Designing a minibinder against CheW

The binder covered a surface of the chemotaxis protein CheW, from Rhodoblastus sp., made up of a helical stretch near the N-terminus, several strands, and the short helix and loops beside them. The starting design was a helical minibinder of 63 residues. All structures here were computed, and each effect on binding reflects a calculated assessment of the interface rather than an experiment.

Target sequence: MSFEPSRMSSEAPRAAANALDGYFSIKVADDVFGLPVTRVQTIFRIGPVTRAPGGPRDIVGLVNLRGKIVTAVSLRRRLGLKAEGDGPGSLAIGIEHAGEAFALLVDEIGDVLSLAPDTTVAPPPHIARGRAKFAAAYHRVAGTLMPLLNIDAVFDFTEDR

Starting binder sequence: MSIPEFLAETFRELAEEYPENREEYEKTAEAAQEYVDKGKYGKFDDKFQDLIDKFIEFVRENQ

This is the structural model for those sequences.
């Protein structure tokens, strides 16, 4: 009898299922957000930035992502924080939104986390309204509260102009 | 779990679950383990970026 485990199994491999359910933790100043691994196209350090005067303030400019020019957005600026860490060497996450690739600038990327649906909690009552739109949900993780990043809101500049 | 620890563990398990890719996945796990052993995670040099890219490719192909 020849045994071919991948052909004989009707169940998804456990490691594959765990990978698809994971979240990167990302840090911006004192804030930590969860970001689904399925929404990340890459993680990289940006090179030279081509400035785009006259555009939305939260757009830092254009950067090269593996030969493709993409818009670099500062999560710090989106959250209304002091503009820092937006030059060459800064850490960025490649994310697709509405068919377009972006580079989202963050301060740090921490861990990979598993977030069970039953850890979801109500939004805290003290979140400033301008920052609440960037959280898609809230989870209790190891006794602390972690928002999930609202990716669609981060890259939606139609209301900013 | 840190990203290098996660990558090493994940690709070790994937090598067992996908025998047709065992050699490739074991090499990826070993490369990630070097970052764990040497405490280099978070630097995102070209080699570490390649490890992240292998993981993202796996996720994309298995969604």
């Amino acid at each position: 009898m020849s045994f071919e485990p991948s052909r004989m199994s009707s169940e998804a491999p456990r490691a594959a299922a765990n990978a698809l359910d994971g979240y990167f933790s990302i840090k911006v100043a004192d804030d930590v957000f969860g970001l689904p691994v399925t929404r990340v196209q890459t993680i990289f350090r940006i090179g030279p930035v081509t400035r785009a005067p006259g555009g939305p303030r939260d757009i830092v400019g254009l950067v090269n992502l593996r030969g493709k020019i993409v818009t670099a957005v500062s999560l710090r600026r989106r959250l209304g924080l002091k503009a820092e860490g937006d030059g060459p060497g800064s850490l960025a996450i490649g994310i697709e939104h509405a068919g377009e690739a972006f580079a989202l600038l963050v301060d740090e990327i921490g861990d990979v986390l598993s977030l069970a649906p039953d850890t979801t909690v109500a939004p805290p009552p003290h979140i400033a309204r301008g920052r609440a739109k960037f959280a898609a949900a809230y989870h209790r993780v190891a006794g602390t509260l972690m928002p999930l990043l609202n990716i669609d809101a981060v890259f939606d500049f139609t209301e900013d102009r | 779990m840190s990203i290098p620890e996660f990558l090493a563990e994940t690709f070790r398990e994937l090598a067992e679950e996908y025998p047709e890719n065992r050699e490739e996945y074991e090499k990826t796990a070993e490369a990630a383990q070097e970052y764990v052993d040497k405490g280099k995670y978070g630097k995102f040099d070209d080699k570490f970026q390649d490890l992240i890219d292998k993981f993202i490719e796996f996720v994309r192909e298995n969604q």

Each variant was made from, and compared with, the best design so far, called the reference. Mutated positions always belong to the binder.

1. E to N at position 13, with L to D at position 14, made predicted binding far weaker. In the binder's first helix, L14 had rested against target A15, which E13 only grazed. The variant could not be placed reliably on the target. A charged aspartate may have been a poor neighbour for alanine's methyl group, but either mutation could have been responsible.

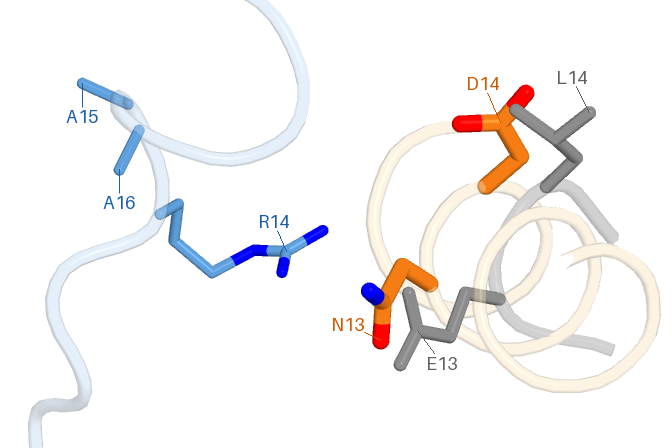
L to D at position 14 and E to N at position 13 near target R14, A15 and A16, with old side chains gray, new ones orange and target residues blue. Dashes in these pictures mark polar contacts in a single prediction; the description keeps to bonds found in a majority of the models.

2. Q to D at position 49, with D to M at position 53, was predicted to impair binding. In the third helix, D49 traded the glutamine's contact with target F44 for a hydrogen bond to target T42. D53 had hydrogen-bonded to that threonine and formed a salt bridge with target R66, whereas M53 merely brushed target Q41 and R66. The new bond probably could not make up for the lost charge pair.

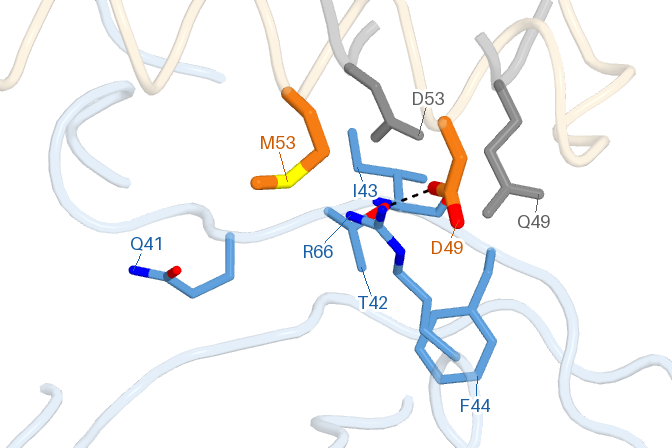
Q to D at position 49 and D to M at position 53, with target T42, F44 and R66.

3. For F to Q at position 44 and F to L at position 55, the predicted effect was strongly negative. The binder's F44, in a loop, had nestled against target I43, L91 and I109, while glutamine only skimmed target R45. On the third helix, F55 had covered target A19, F24 and V37, and leucine hardly reached A19 and V37. Both nonpolar patches lost an aromatic ring, a likely cause of the decline.

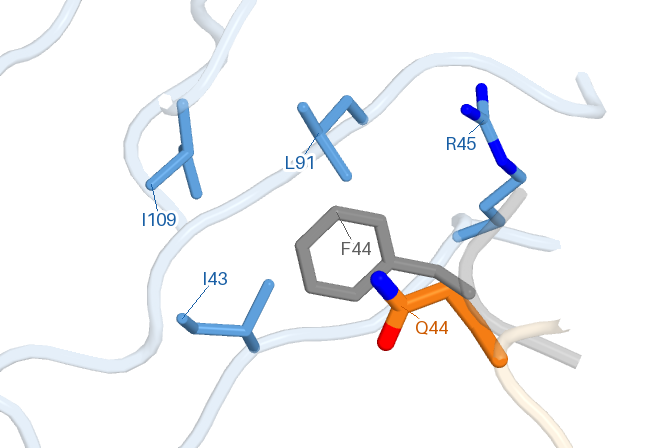
F to Q at position 44, with target I43, R45, L91 and I109.

4. L to A at position 14, alone, was expected to give a stronger binder, and this variant became the reference. Alanine kept only a faint contact with target A15. However, binder F58 now reached target A15 and A19, and binder F6 reached A19, although binder E17 and V59 gave up some packing. The smaller side chain may have let the target's helix settle against these rings.

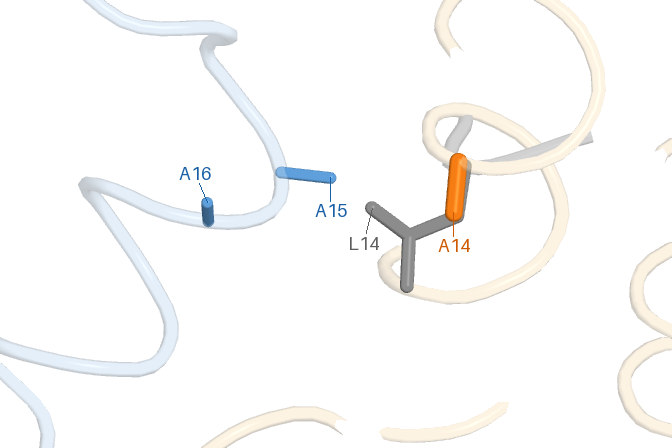
L to A at position 14, beside target A15 and A16.

5. Predicted binding was much weaker with M to K at position 1 and E to R at position 13. Lysine preserved the backbone hydrogen bond between position 1 and target V112. In the new reference, E13 formed a salt bridge with target R14, but R13 lay against target A15 instead. Replacing an attractive charge pair with like charges was a plausible cause, though it was not tested alone.

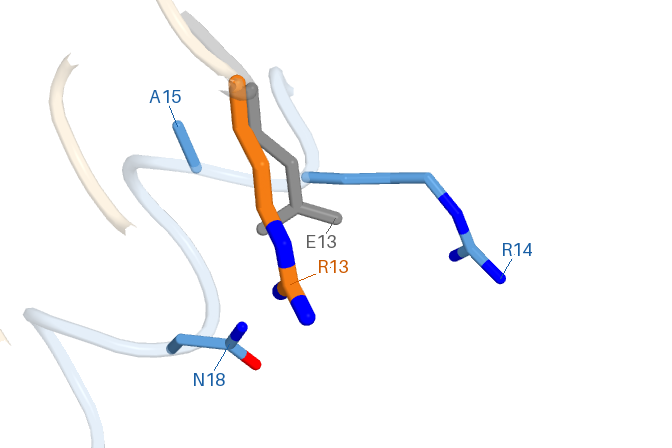
E to R at position 13, with target R14, A15 and N18.

6. Y to W at position 18, together with F to N at position 44, was predicted to impair binding severely. These binder loop residues had met target P13 and target I43 and L91, respectively. No dependable model of the complex emerged. As in variant 3, a polar amide had replaced a ring facing nonpolar side chains, which may have mattered, and the tryptophan's share remained unknown.

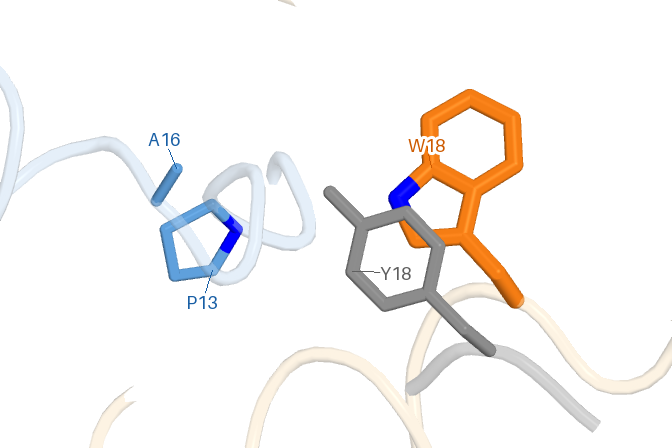
Y to W at position 18, near target P13 and A16.

7. M to I at position 1 and E to A at position 17 gave what was expected to be a far weaker binder. Isoleucine kept the backbone bond to target V112 and added side-chain contact with it. E17, in the first helix, had lain along target P13 and R14 and hydrogen-bonded to the backbone of R14 and A15, whereas alanine made no lasting contact. A carboxylate is well suited to exposed backbone NH groups near the start of a helix, so its removal was the likelier cause.

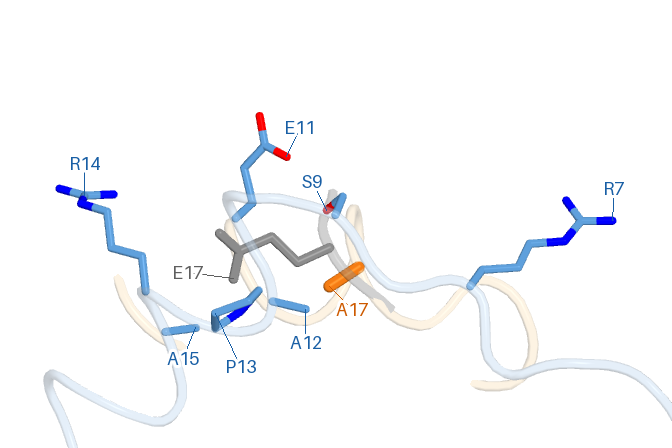
E to A at position 17, with target P13, R14 and A15.

8. With I to Y at position 3 and F to W at position 44, the predicted effect was large and negative. I3, early in the first helix, had fitted against target F24, I109 and G110, while tyrosine kept F24 but shifted to V112. Tryptophan retained target I43 and L91 and added R45. Elsewhere, binder D53 lost its hydrogen bond to target T42, and binder F6 lost target A19. The larger rings may have pushed the binder out of position.

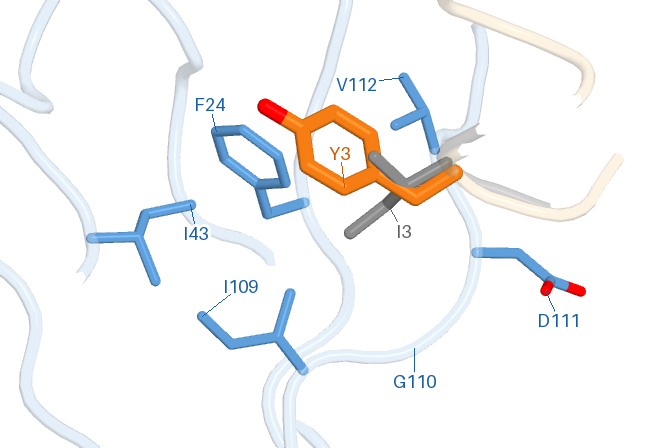
I to Y at position 3, with target F24, I109, G110 and V112.

9. E to L at position 26, with I to L at position 56, was predicted to improve binding, and both mutations were carried forward. Position 26, in the second helix, had no persistent target contact before or after. In the third helix, I56 had met target V40 and Q41, whereas L56 met F24, V40 and T42. Binder R60 also gained a hydrogen bond to the backbone of target Q41. Leucine, which branches farther from the backbone, probably fitted this site better, although position 26 could have contributed indirectly.

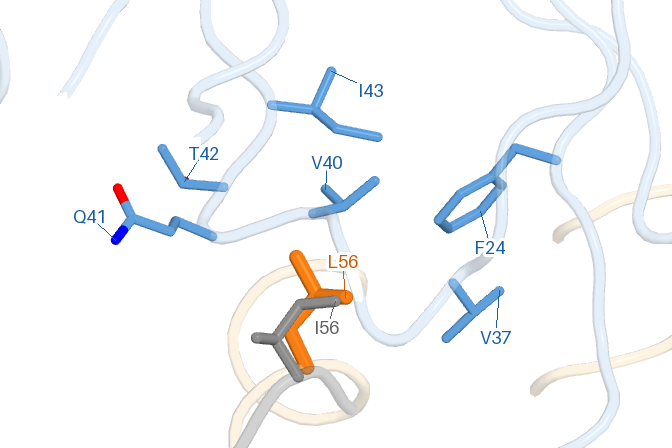
I to L at position 56, with target F24, V40, Q41 and T42.

10. M to I at position 1, now paired with E to T at position 17, left predicted binding much weaker. Isoleucine behaved as in variant 7. Threonine still touched target P13 but lost the glutamate's hydrogen bonds to the backbone of target R14 and A15. Binder E13 picked up a bond to the A15 backbone, apparently an inadequate substitute. A short polar side chain seemed unable to reach as glutamate had.

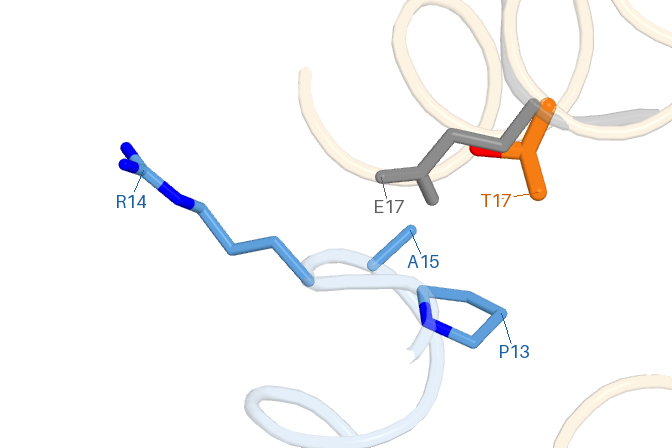
E to T at position 17, with target P13, R14 and A15.

11. The variant with M to R at position 1 and V to Y at position 59 was expected to be a much weaker binder. The backbone bond to target V112 survived. Late in the third helix, V59 had sat against target V37 and T38, while tyrosine met A19, L20 and T38. Binder F55 and L56 both lost target F24, and binder E13 lost its salt bridge. The bulky ring may have wedged the helix away from its nonpolar patch.

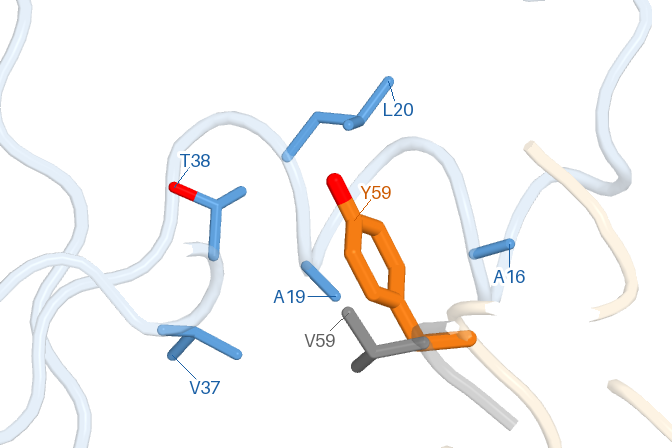
V to Y at position 59, with target A19, L20, V37 and T38.

12. E to H at position 13, with F to L at position 58, had a strongly negative predicted effect. E13 had paired with target R14, and F58, in the third helix, had spread over target A15, A16 and A19. The variant's placement was too uncertain to assign new contacts. Histidine lacks the negative charge and leucine the broad flat face, so either loss could have disturbed the hold on the target's helix.

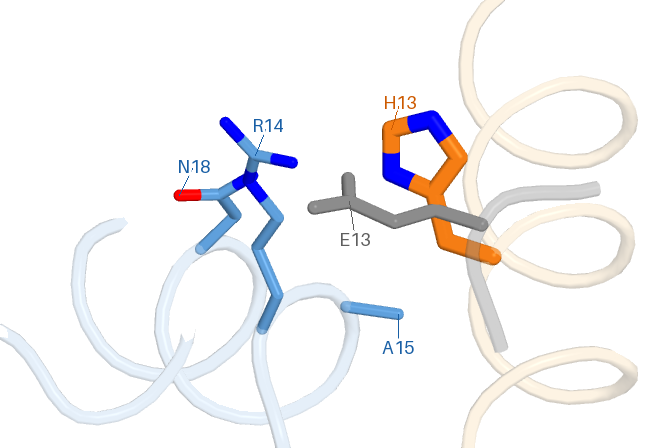
E to H at position 13, with target R14, A15 and N18.

13. Predicted binding was weaker after M to Y at position 1 and F to Y at position 6. Position 1 again kept its backbone bond. F6, in the first helix, had contacted target A19 and V112, and tyrosine kept V112 but exchanged A19 for a hydrogen bond to the backbone of target N18. Nonpolar contact with the alanine may have been worth more than the hydroxyl's new bond.

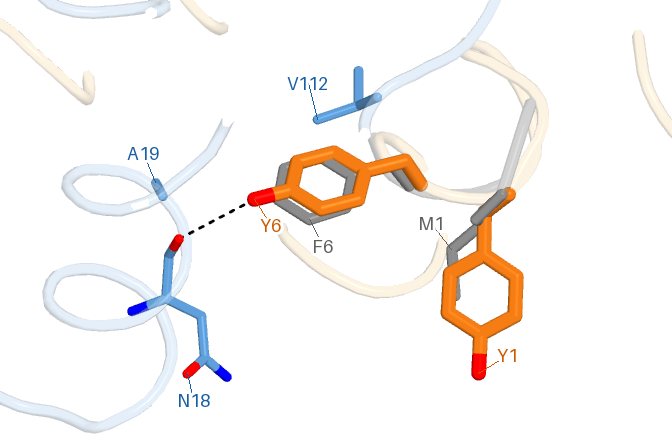
F to Y at position 6 and M to Y at position 1, with target N18, A19 and V112.

14. I to E at position 3, by itself, was predicted to impair binding greatly. Isoleucine had lain against target F24, I109, G110 and D111, and with glutamate no trustworthy bound arrangement was found. Burying a carboxylate among nonpolar groups, next to an aspartate of like charge, would be costly and probably accounted for the result.

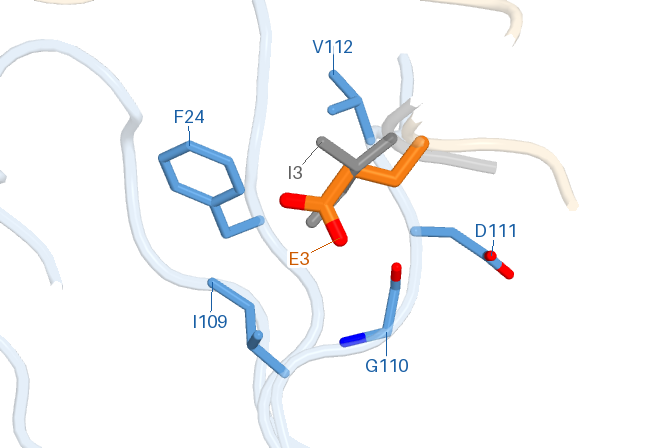
I to E at position 3, with the variant overlaid on the earlier design's pose beside target F24, I109, G110 and D111.

15. For K to A at position 38 and Q to L at position 49, the predicted effect was positive, and this variant became the reference. Position 38, in the second helix, made no stable target contact in either form. Q49 had leaned on target F44, whereas L49 lay against target I43. The binder's own F44 shifted from target I43 to I109. Leucine against isoleucine was a natural nonpolar match and the likelier source of the gain, though neither mutation was tested separately.

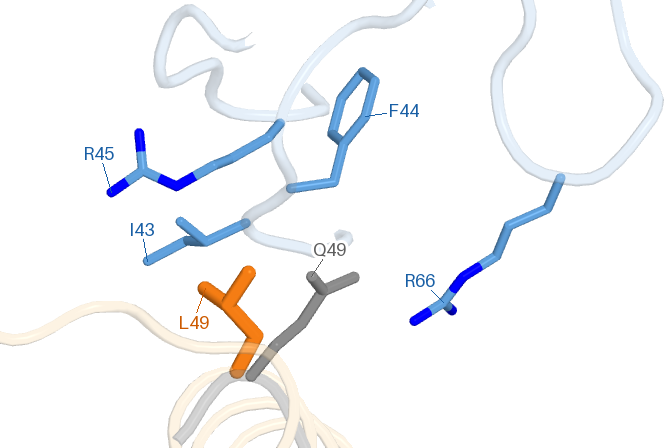
Q to L at position 49, with target I43, F44 and R66.

16. E to I at position 17, with L to P at position 49, was expected to yield a far weaker binder. Isoleucine kept target P13, but its side chain could not hydrogen-bond to the target's backbone. Proline scarcely met target I43 and R66, and may have distorted the third helix. Binder F58 also lost target A15 and A19, so the damage appeared to extend beyond the mutated sites.

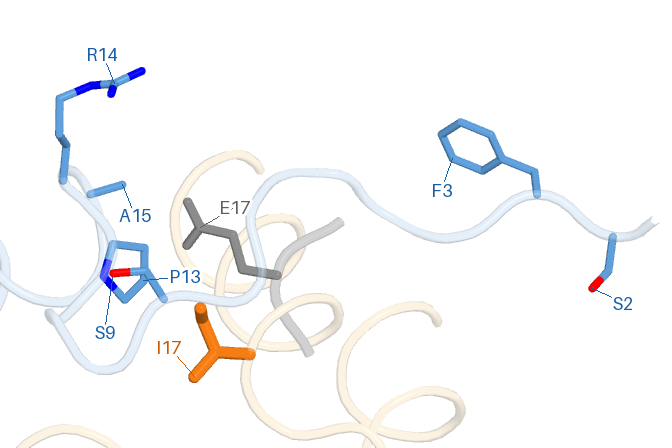
E to I at position 17, with target P13, R14 and A15.

17. With F to L at position 6 and I to N at position 52, predicted binding was far weaker. Leucine retained target V112 but, like tyrosine earlier, lost A19. I52, in the third helix, had pressed against target I43, which asparagine only grazed. Both mutations reduced nonpolar contact, the probable reason for the decline.

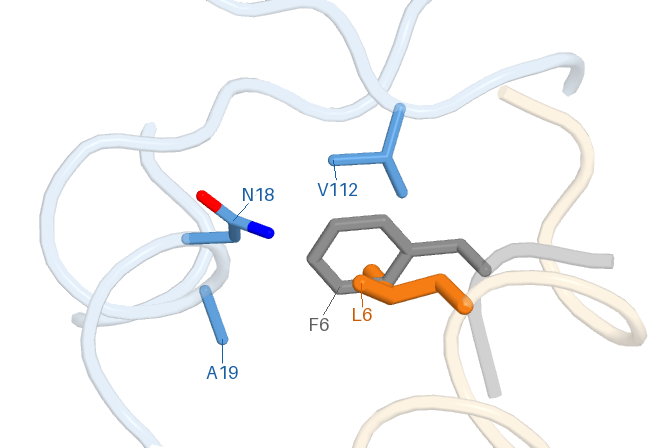
F to L at position 6, with target N18, A19 and V112.

18. Y to E at position 18, with L to M at position 56, left predicted binding about the same, and the reference stood. Glutamate gave up the tyrosine's contact with target P13. Methionine kept target F24 and V40 and exchanged T42 for V37 and Q41. Unless the effects cancelled, the ring at position 18 was dispensable and position 56 accepted another flexible nonpolar side chain.

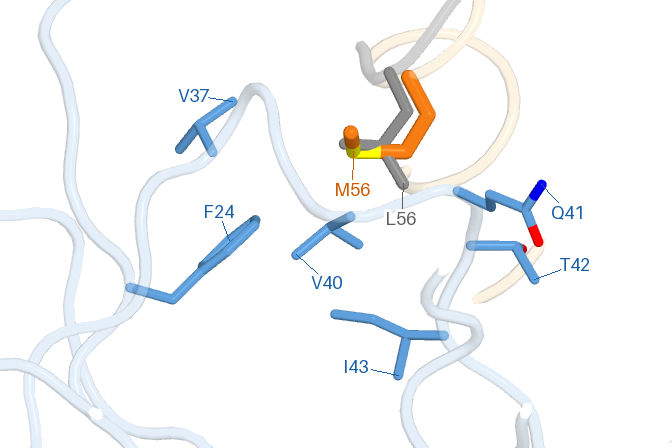
L to M at position 56, with target F24, V37, V40, Q41 and T42.

19. F to Y at position 44, with L to S at position 49, was predicted to impair binding. Tyrosine kept target L91, gained I43 and hydrogen-bonded to the backbone of I109, but the loop's backbone bond to target R45 disappeared. Serine made only glancing contact with target I43 and R66. Losing leucine's nonpolar surface could explain the result, so tyrosine's own effect remained uncertain.

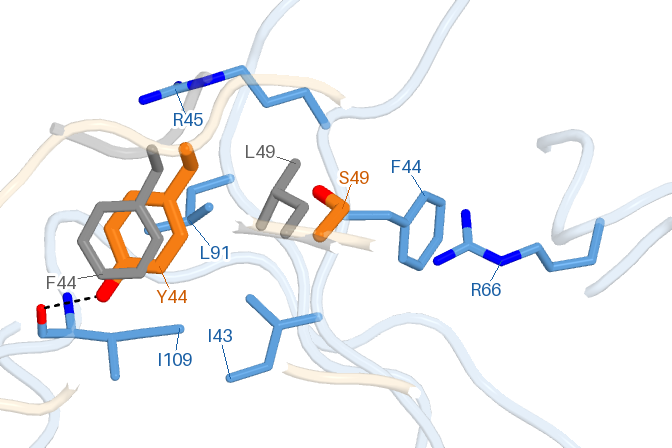
F to Y at position 44 and L to S at position 49, with target I43, R45, L91 and I109.

The best design overall was variant 15, with a confidently modelled interface and far stronger predicted binding than the start. It carried L to A at position 14, E to L at position 26, K to A at position 38, Q to L at position 49 and I to L at position 56.

Final binder sequence: MSIPEFLAETFREAAEEYPENREEYLKTAEAAQEYVDAGKYGKFDDKFLDLIDKFLEFVRENQ

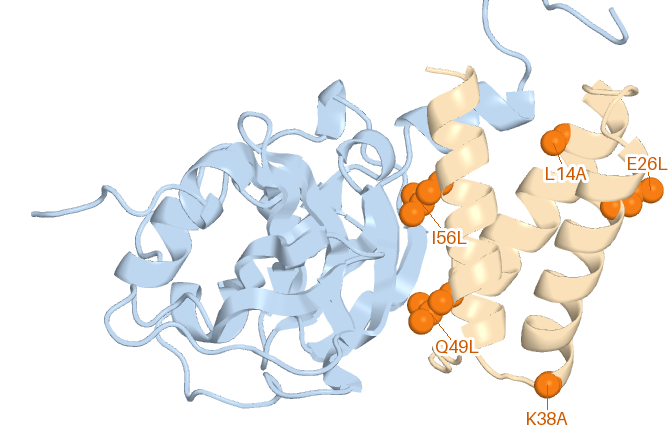
The final complex, with the target pale blue, the binder pale orange and side chains that differ from the start as orange spheres.

Against this target, the predictions favored a closely fitted nonpolar interface. On the binder, that meant I3, F55 and leucine or methionine at position 56 around target F24, with a compact V59 beside target V37 and T38. They also favored binder F44 against target L91 and I109, and binder L49 and I52 against target I43. The target's alanine-rich helix was best served by phenylalanines at positions 6 and 58, with a small residue at position 14.

The preferred polar anchors were acidic: binder E13 for target R14, E17 for the backbone of target R14 and A15, and D53 for target T42 and R66. Position 1 bonded to target V112 through its backbone regardless of side chain, and no variant that replaced its methionine came out ahead.

The predictions argued against removing those acids, putting polar or charged groups on the nonpolar patches, shrinking the phenylalanines, introducing larger rings at positions 3, 44 or 59, and placing proline at position 49. Only alanine at position 14 and glutamate at position 3 were tested alone, so the other preferences were inferred from paired mutations.